# A minibinder against a putative pre-16S rRNA nuclease

The starting design is a helical minibinder of 93 residues, set against a putative pre-16S rRNA nuclease from the Patescibacteria group. All structures here are modelled, so every effect on binding is a prediction rather than a measurement.

Target sequence: MSYLGLDYGAKQVGVAISEGVQAQGLVVLETKEVIPRLRQITKAHQVHVVVLGLPEGRFKPQVMQFGQEIETQLGLPVVLWDETLSSRQAQTELVKRHTTSKRRRVQEHAVAAAAILADYLSEIKTYDKRKKTFSS

Starting binder: DEEARALRRKFEEERAEVKEALAKSTDPEEKELLRALLKIMSKLYRYFADRGEVSTFEARLEAYGFTLSRDSSARLLILRFMVETNRKFLASQ

The predicted pose of the binder on its target:
Amino acid sequence: MSYLGLDYGAKQVGVAISEGVQAQGLVVLETKEVIPRLRQITKAHQVHVVVLGLPEGRFKPQVMQFGQEIETQLGLPVVLWDETLSSRQAQTELVKRHTTSKRRRVQEHAVAAAAILADYLSEIKTYDKRKKTFSS
Amino acid sequence: DEEARALRRKFEEERAEVKEALAKSTDPEEKELLRALLKIMSKLYRYFADRGEVSTFEARLEAYGFTLSRDSSARLLILRFMVETNRKFLASQ
């Protein structure tokens, strides 16, 4: 089962991919053309779940609309993921310290998408273990 | 048919978690959203079961149950998203 992680921005969207264990930044796409590109990527990687970052855990109409378009256009479930957790913020700061070029802004979107996806995968793995323990 | 029984069991489990959240909720907006989610989950179950798309629906169920189990300050926003997005998905089919 493959997962897609997304960091939505007004001009650019960061994309990460995982087969369930590790998340890796894949590409940064222009927001204006993102849906057709995501259709290609999600088919090529056989993505089953899209994890869309919810910045600061707050309402952003553009993020909500983007998630809705993914579900209706691609037929894939979208999970909004609150990335205001302190450990996530610390990882983001460490990435910024290791990136010193003007390419940093482009790389930041893909790295942020990977961090969003990695956090989701870690938490759902723990959740699944707890459910299996109670089911037995 | 073992796959279909496993899907139904998972659906019933996740539906029960939503019902439990509804019973414990003291927020009228959250209660309304949870009631709407229960109706949507039943429609999604029929939609995907009728089409044999079991793995896609299982992924949705797991994401919903997991999302609702989290202690998140954005809980109402996520619930609104889940209800609105799935209504649009069903309407587009």

Binder helices 3 and 4 form most of the interface. On helix 3, F66 lies against target W81, Y120, E123, I124 and Y127, while R60 makes a salt bridge with target E71. On helix 4, F81 rests on target M64, G67, V78 and L80. From binder helix 1, E14 and E17 pair with target K131.

Mutations always refer to the binder. Each variant is compared with the parent sequence, meaning the best design up to that point, and its mutations carry forward only if it becomes the new parent.

## Helices 3 and 4 and the turn between them

The first variant combines F66I with L77E, and predicted binding is stronger. The smaller isoleucine keeps the contacts with target W81, Y120, I124 and Y127, giving up E123. Binder L77 lay against target L54, R58, F59 and M64, whereas glutamate makes a salt bridge with target K60. Either the new charge pair or a better hydrophobic fit could explain the gain. This variant becomes the parent sequence.

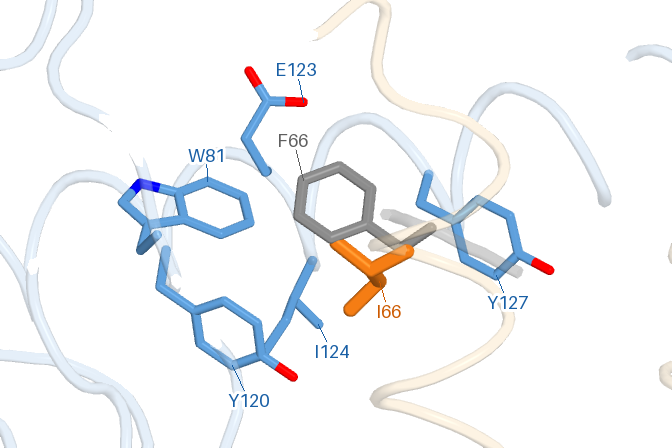
F66I, with the old side chain in gray, the new one in orange, and target W81, Y120, E123, I124 and Y127 in blue. Dashes in these pictures mark polar contacts in a single prediction; only those that persist from model to model count as bonds in the text.

T67F with K88S is predicted to be tolerated, leaving the design about level. Binder T67 only grazes target V79, and phenylalanine finds no lasting partner. Serine loses the lysine's hydrogen bond to target Q68, while helix 3 gains packing against target H48, V49 and V79. These changes may offset each other, and the parent sequence stays.

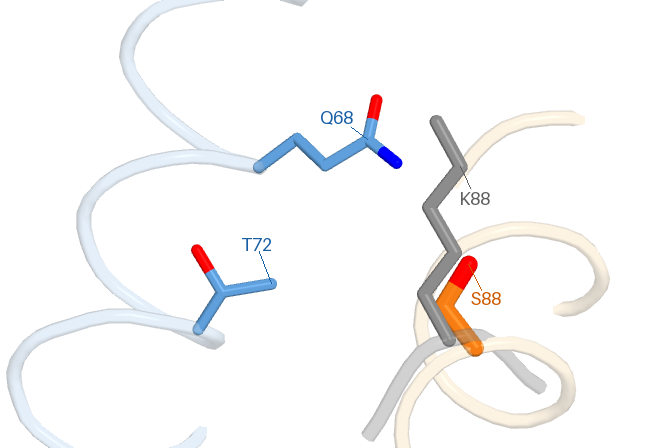
K88S beside target Q68 and T72.

With S72R and F89E, the modelled interface deteriorates. Binder S72 hydrogen-bonds to target D82; arginine makes a salt bridge with that residue, bonds to its backbone and reaches target W81. Glutamate at 89, however, loses the phenylalanine's light contact with target E71 and G75, and binder E62 lets go of target Y3 and I124. Repulsion from target E71 may contribute. A new salt bridge does not guarantee a better design.

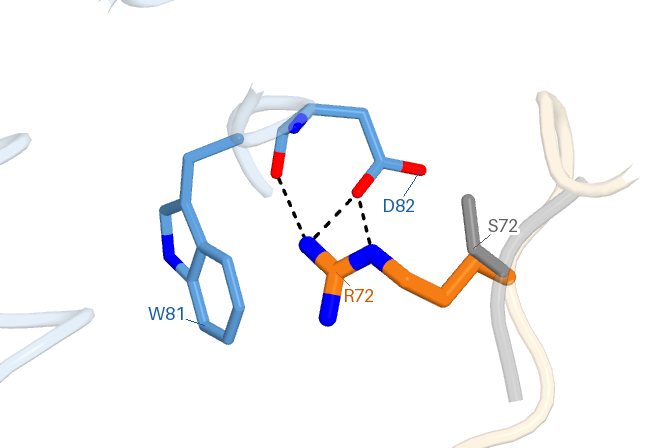
S72R with target W81 and D82.

The pairing of A63V and S72H is predicted to be advantageous. Alanine scarcely reaches target V79 and Y120, but valine settles against the target's strand residues V49 and V79. Histidine gives up the hydrogen bond to target D82, and binder S55 gains one to target H48. Better filling of a hydrophobic gap by valine is a plausible cause, though neither mutation is tested alone. Both enter the parent sequence.

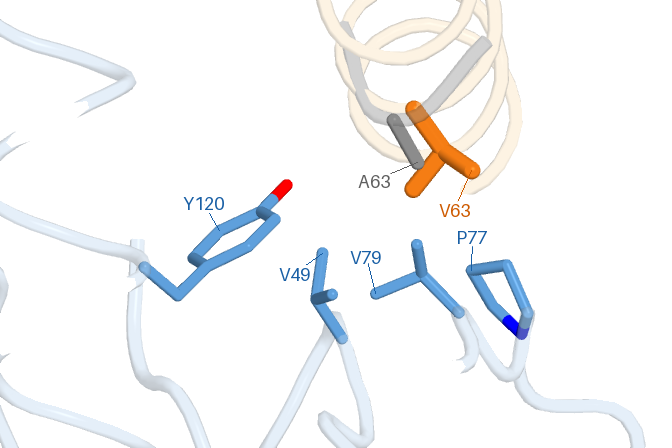
A63V among target V49, P77, V79 and Y120.

R60N and I66K together make predicted binding much weaker. In the parent, arginine pairs with target E71, bonds to the backbone of target G75 and lies on target P77, while isoleucine occupies the patch around target W81 and Y120. The variant cannot be placed reliably, so its contacts are unknown. Asparagine may be too short, and burying a lysine among hydrophobic groups is usually costly.

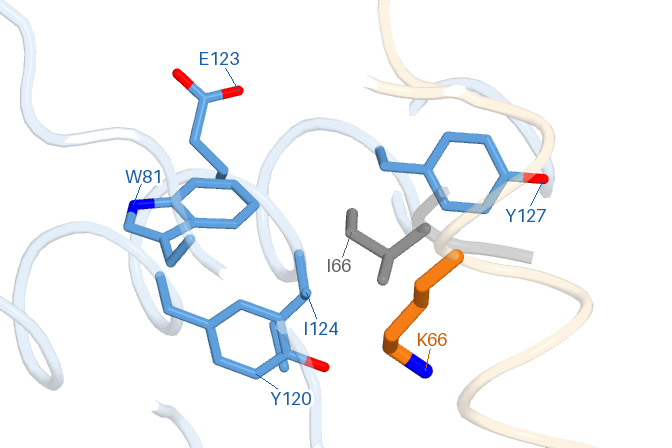
I66K with target W81, Y120, E123, I124 and Y127.

## Around target Q68 and E71

After E13Q and E84H, predicted binding is essentially unchanged. Binder position 13 only brushes target K131 with either side chain. Histidine preserves the glutamate's hydrogen bond to target Q68 and adds packing on target M64, but binder K88 loses its own bond to target Q68. The exchange looks even, and neither mutation is kept.

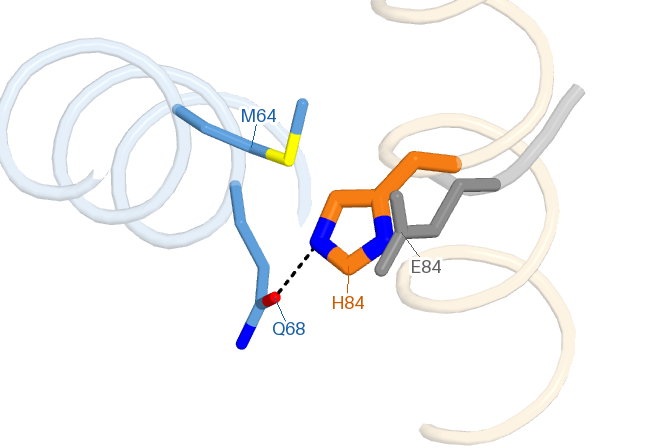
E84H next to target M64 and Q68.

A variant carrying E62N and T85H is predicted to be very damaging. The parent's E62 hydrogen-bonds to target Y3 and touches target I124, and its T85 sits against target Q68 while bonding to target E71. No dependable arrangement emerges for the variant. Asparagine might fall short of the tyrosine, or histidine might crowd a site suited to threonine.

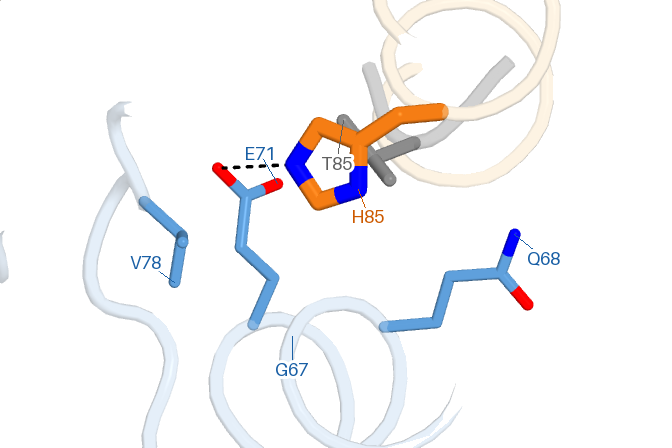
T85H with target G67, Q68, E71 and V78.

## The target's strands and their flanking surfaces

Predicted binding is far weaker with A59L and N86K. Alanine fits against target M1 and H48, whereas leucine contacts target H48 and V49. Lysine turns a hydrogen bond with target E71 into a salt bridge. Yet the binder shifts, losing its hydrogen bonds to target H48 and Y3 and bringing its own D71 near the like charge of target D82. One reading is that leucine needs more room than the site offers.

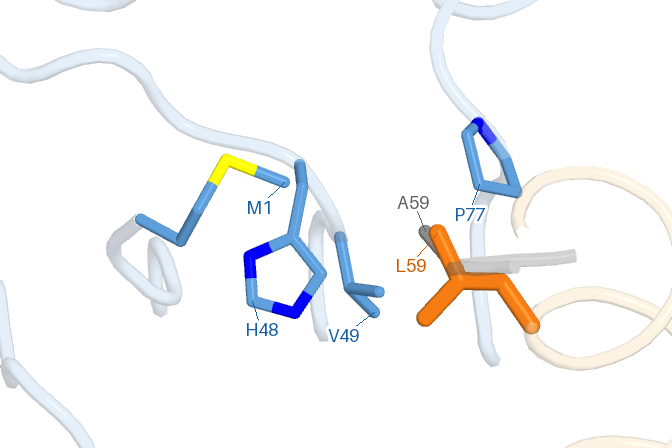
A59L among target M1, H48, V49 and P77.

When E58L accompanies R60L, the modelled interface deteriorates sharply. Binder position 58 has no persistent target contact in either form. Leucine at 60 still touches target P77 but cannot replace the arginine's salt bridge to target E71 or its bond to the backbone of target G75. Losing these polar contacts is the likelier cause, although an indirect effect of E58L remains possible.

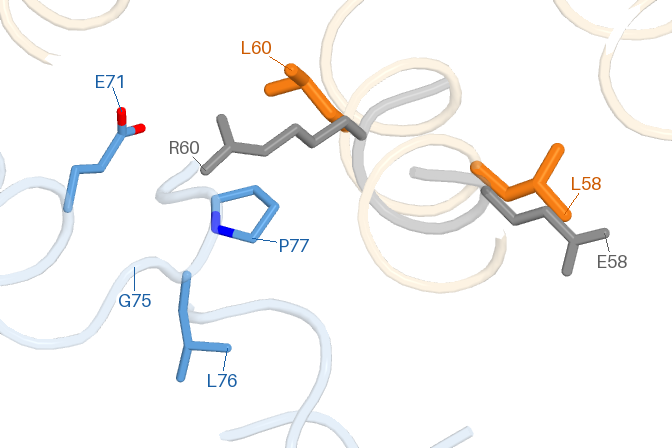
R60L and E58L, shown with target E71, G75, L76 and P77.

A59D plus F81M gives much weaker predicted binding. The model yields no trustworthy placement, so only the parent's contacts offer clues. Aspartate would put a charge where alanine lies against target M1 and H48. Methionine would substitute a flexible chain for the flat ring covering target M64, G67, V78 and L80. Either could undermine the fit.

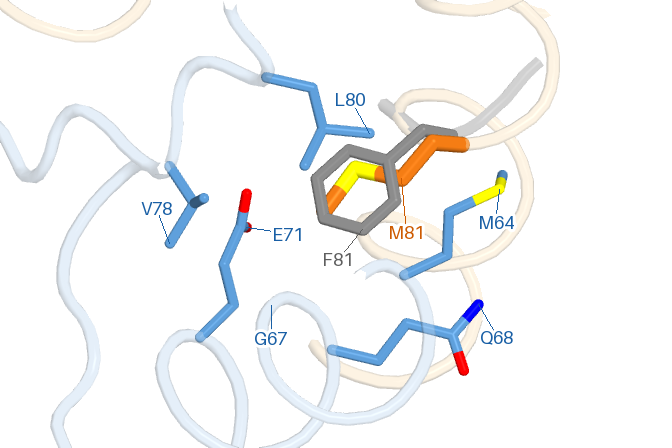
F81M with target M64, G67, Q68, E71, V78 and L80.

Combining E77W with F81I is predicted to be highly damaging. Tryptophan touches target M64 but forfeits the glutamate's salt bridge with target K60 and its packing on target L54. Isoleucine retains target M64 and L80 and picks up Q68, but no longer reaches G67 or V78. Glycine leaves a shallow hollow on a helix, which a ring may cover better than a branched side chain does.

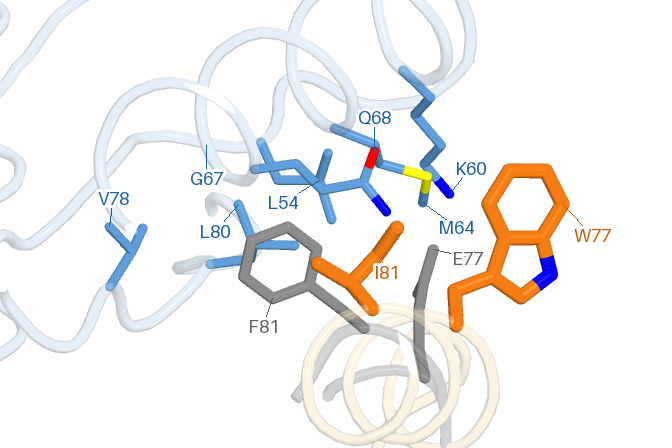
F81I and E77W alongside target L54, K60, M64, G67, Q68, V78 and L80.

The next variant, R60I with F81M, has far weaker predicted binding. Its position on the target is too uncertain to assign contacts. Isoleucine cannot reproduce the arginine's polar link to target E71, and methionine again removes the ring over target G67 and V78. Both F81M variants fare badly, but each has a second mutation that could be responsible.

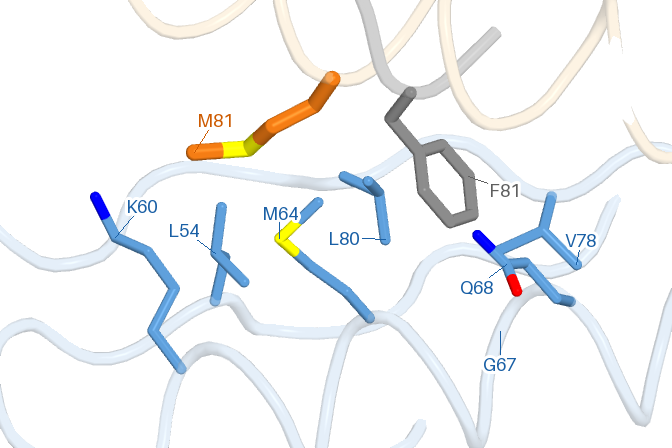
F81M with target L54, K60, M64, G67, Q68, V78 and L80.

With E14D and A59E, the modelled interface deteriorates greatly. Aspartate maintains the salt bridge to target K131, which points suspicion toward position 59. There, glutamate hydrogen-bonds to target H48 and trades contact with target M1 for V49. Meanwhile binder S55 loses its bond to target H48, and binder E62 comes near the like charge of target D128. The larger residue seems to gain contacts at its neighbours' expense.

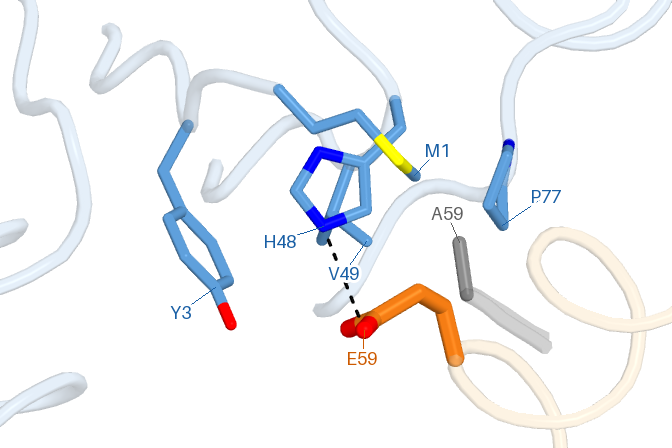
A59E among target M1, Y3, H48, V49 and P77.

A59K together with E62Q is predicted to be severely damaging. Lysine keeps the contact with target M1, leaves H48 for V49, and hydrogen-bonds to target Y3. Glutamine at 62 loses the glutamate's bond to that tyrosine and only skims the surface. Hydrophobic, acidic and basic replacements for binder A59 have all accompanied large setbacks, suggesting that size matters more than charge here.

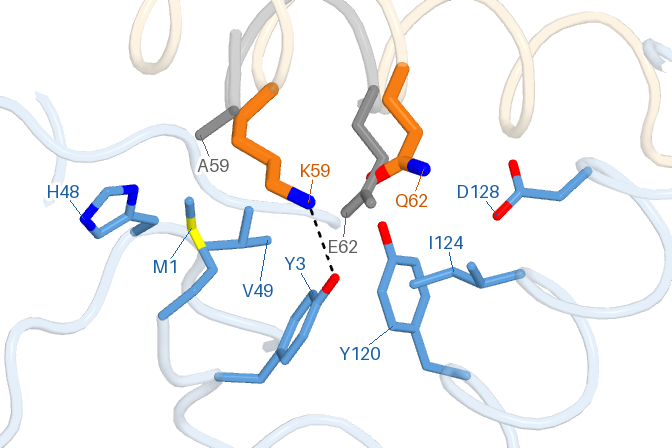
A59K and E62Q with target M1, Y3, H48, V49, Y120, I124 and D128.

With R60Y and I78Q, the modelled interface improves. Tyrosine replaces the salt bridge to target E71 with a hydrogen bond and lies against target E71, L76 and P77. Unlike asparagine, leucine or isoleucine, it offers both reach and a polar tip, which may be what this site needs. Binder I78 hardly meets target V79 and L80, whereas glutamine hydrogen-bonds to the backbone of target V78 and L80 and rests on V79. Either mutation could supply the gain, and both join the parent sequence.

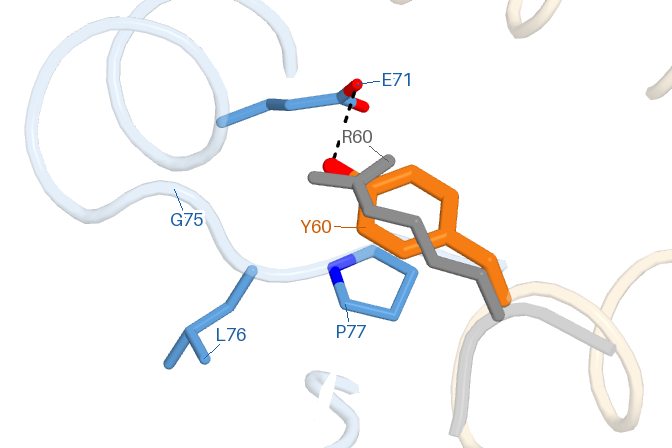
R60Y beside target E71, G75, L76 and P77.

Introducing R70K and F81K leaves predicted binding much weaker. The parent's R70 bonds to the backbone of target L80 and leans on target W81, while its F81 covers target M64, G67, V78 and L80. The variant has no credible docked position. A charge on that nonpolar patch is the more obvious liability, but the loss of arginine may also matter.

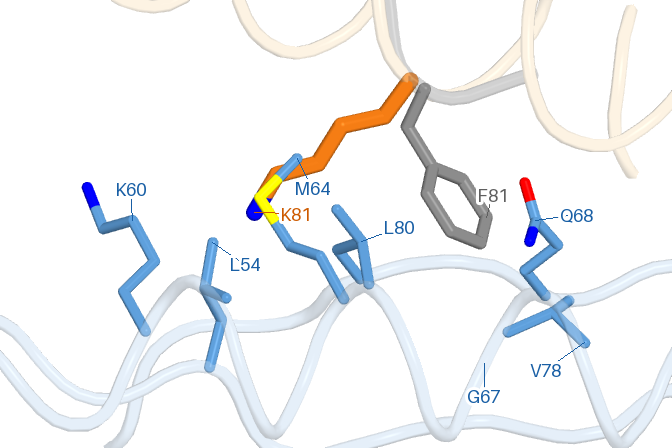
F81K, with the variant overlaid on the parent's pose, beside target L54, K60, M64, G67, Q68, V78 and L80.

## The whole interface

The best design is the R60Y and I78Q variant, which also inherits F66I, L77E, A63V and S72H. Its predicted binding is much stronger than that of the starting design, and its interface is modelled with confidence.

Final binder: DEEARALRRKFEEERAEVKEALAKSTDPEEKELLRALLKIMSKLYRYFADRGEVSTFEAYLEVYGITLSRDHSARLEQLRFMVETNRKFLASQ

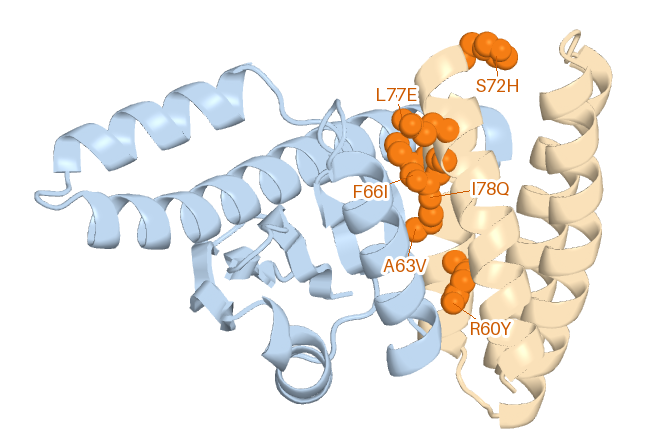
The final complex, with the target in pale blue, the binder in pale orange, and side chains that differ from the start as orange spheres.

Because mutations come in pairs, preferences at single positions are inferences. The predictions favor closely fitted hydrophobic residues on the binder: a small alanine at 59 against target M1 and H48, valine at 63 on target V79, isoleucine at 66 against the patch around target W81 and Y120, and phenylalanine at 81 over target G67 and V78.

Around these, they favor polar groups that reach specific partners. Binder position 60 suits a long hydrogen-bond donor, tyrosine or arginine, for target E71. Glutamate at 62 serves target Y3 and Y120, glutamate at 77 pairs with target K60, glutamine at 78 engages the target's strand backbone, and a compact threonine at 85 bonds to target E71. The predictions argue against enlarging binder position 59, shortening the reach of 60, replacing the glutamate at 62 or the ring at 81, and putting lysine at 66 or 81.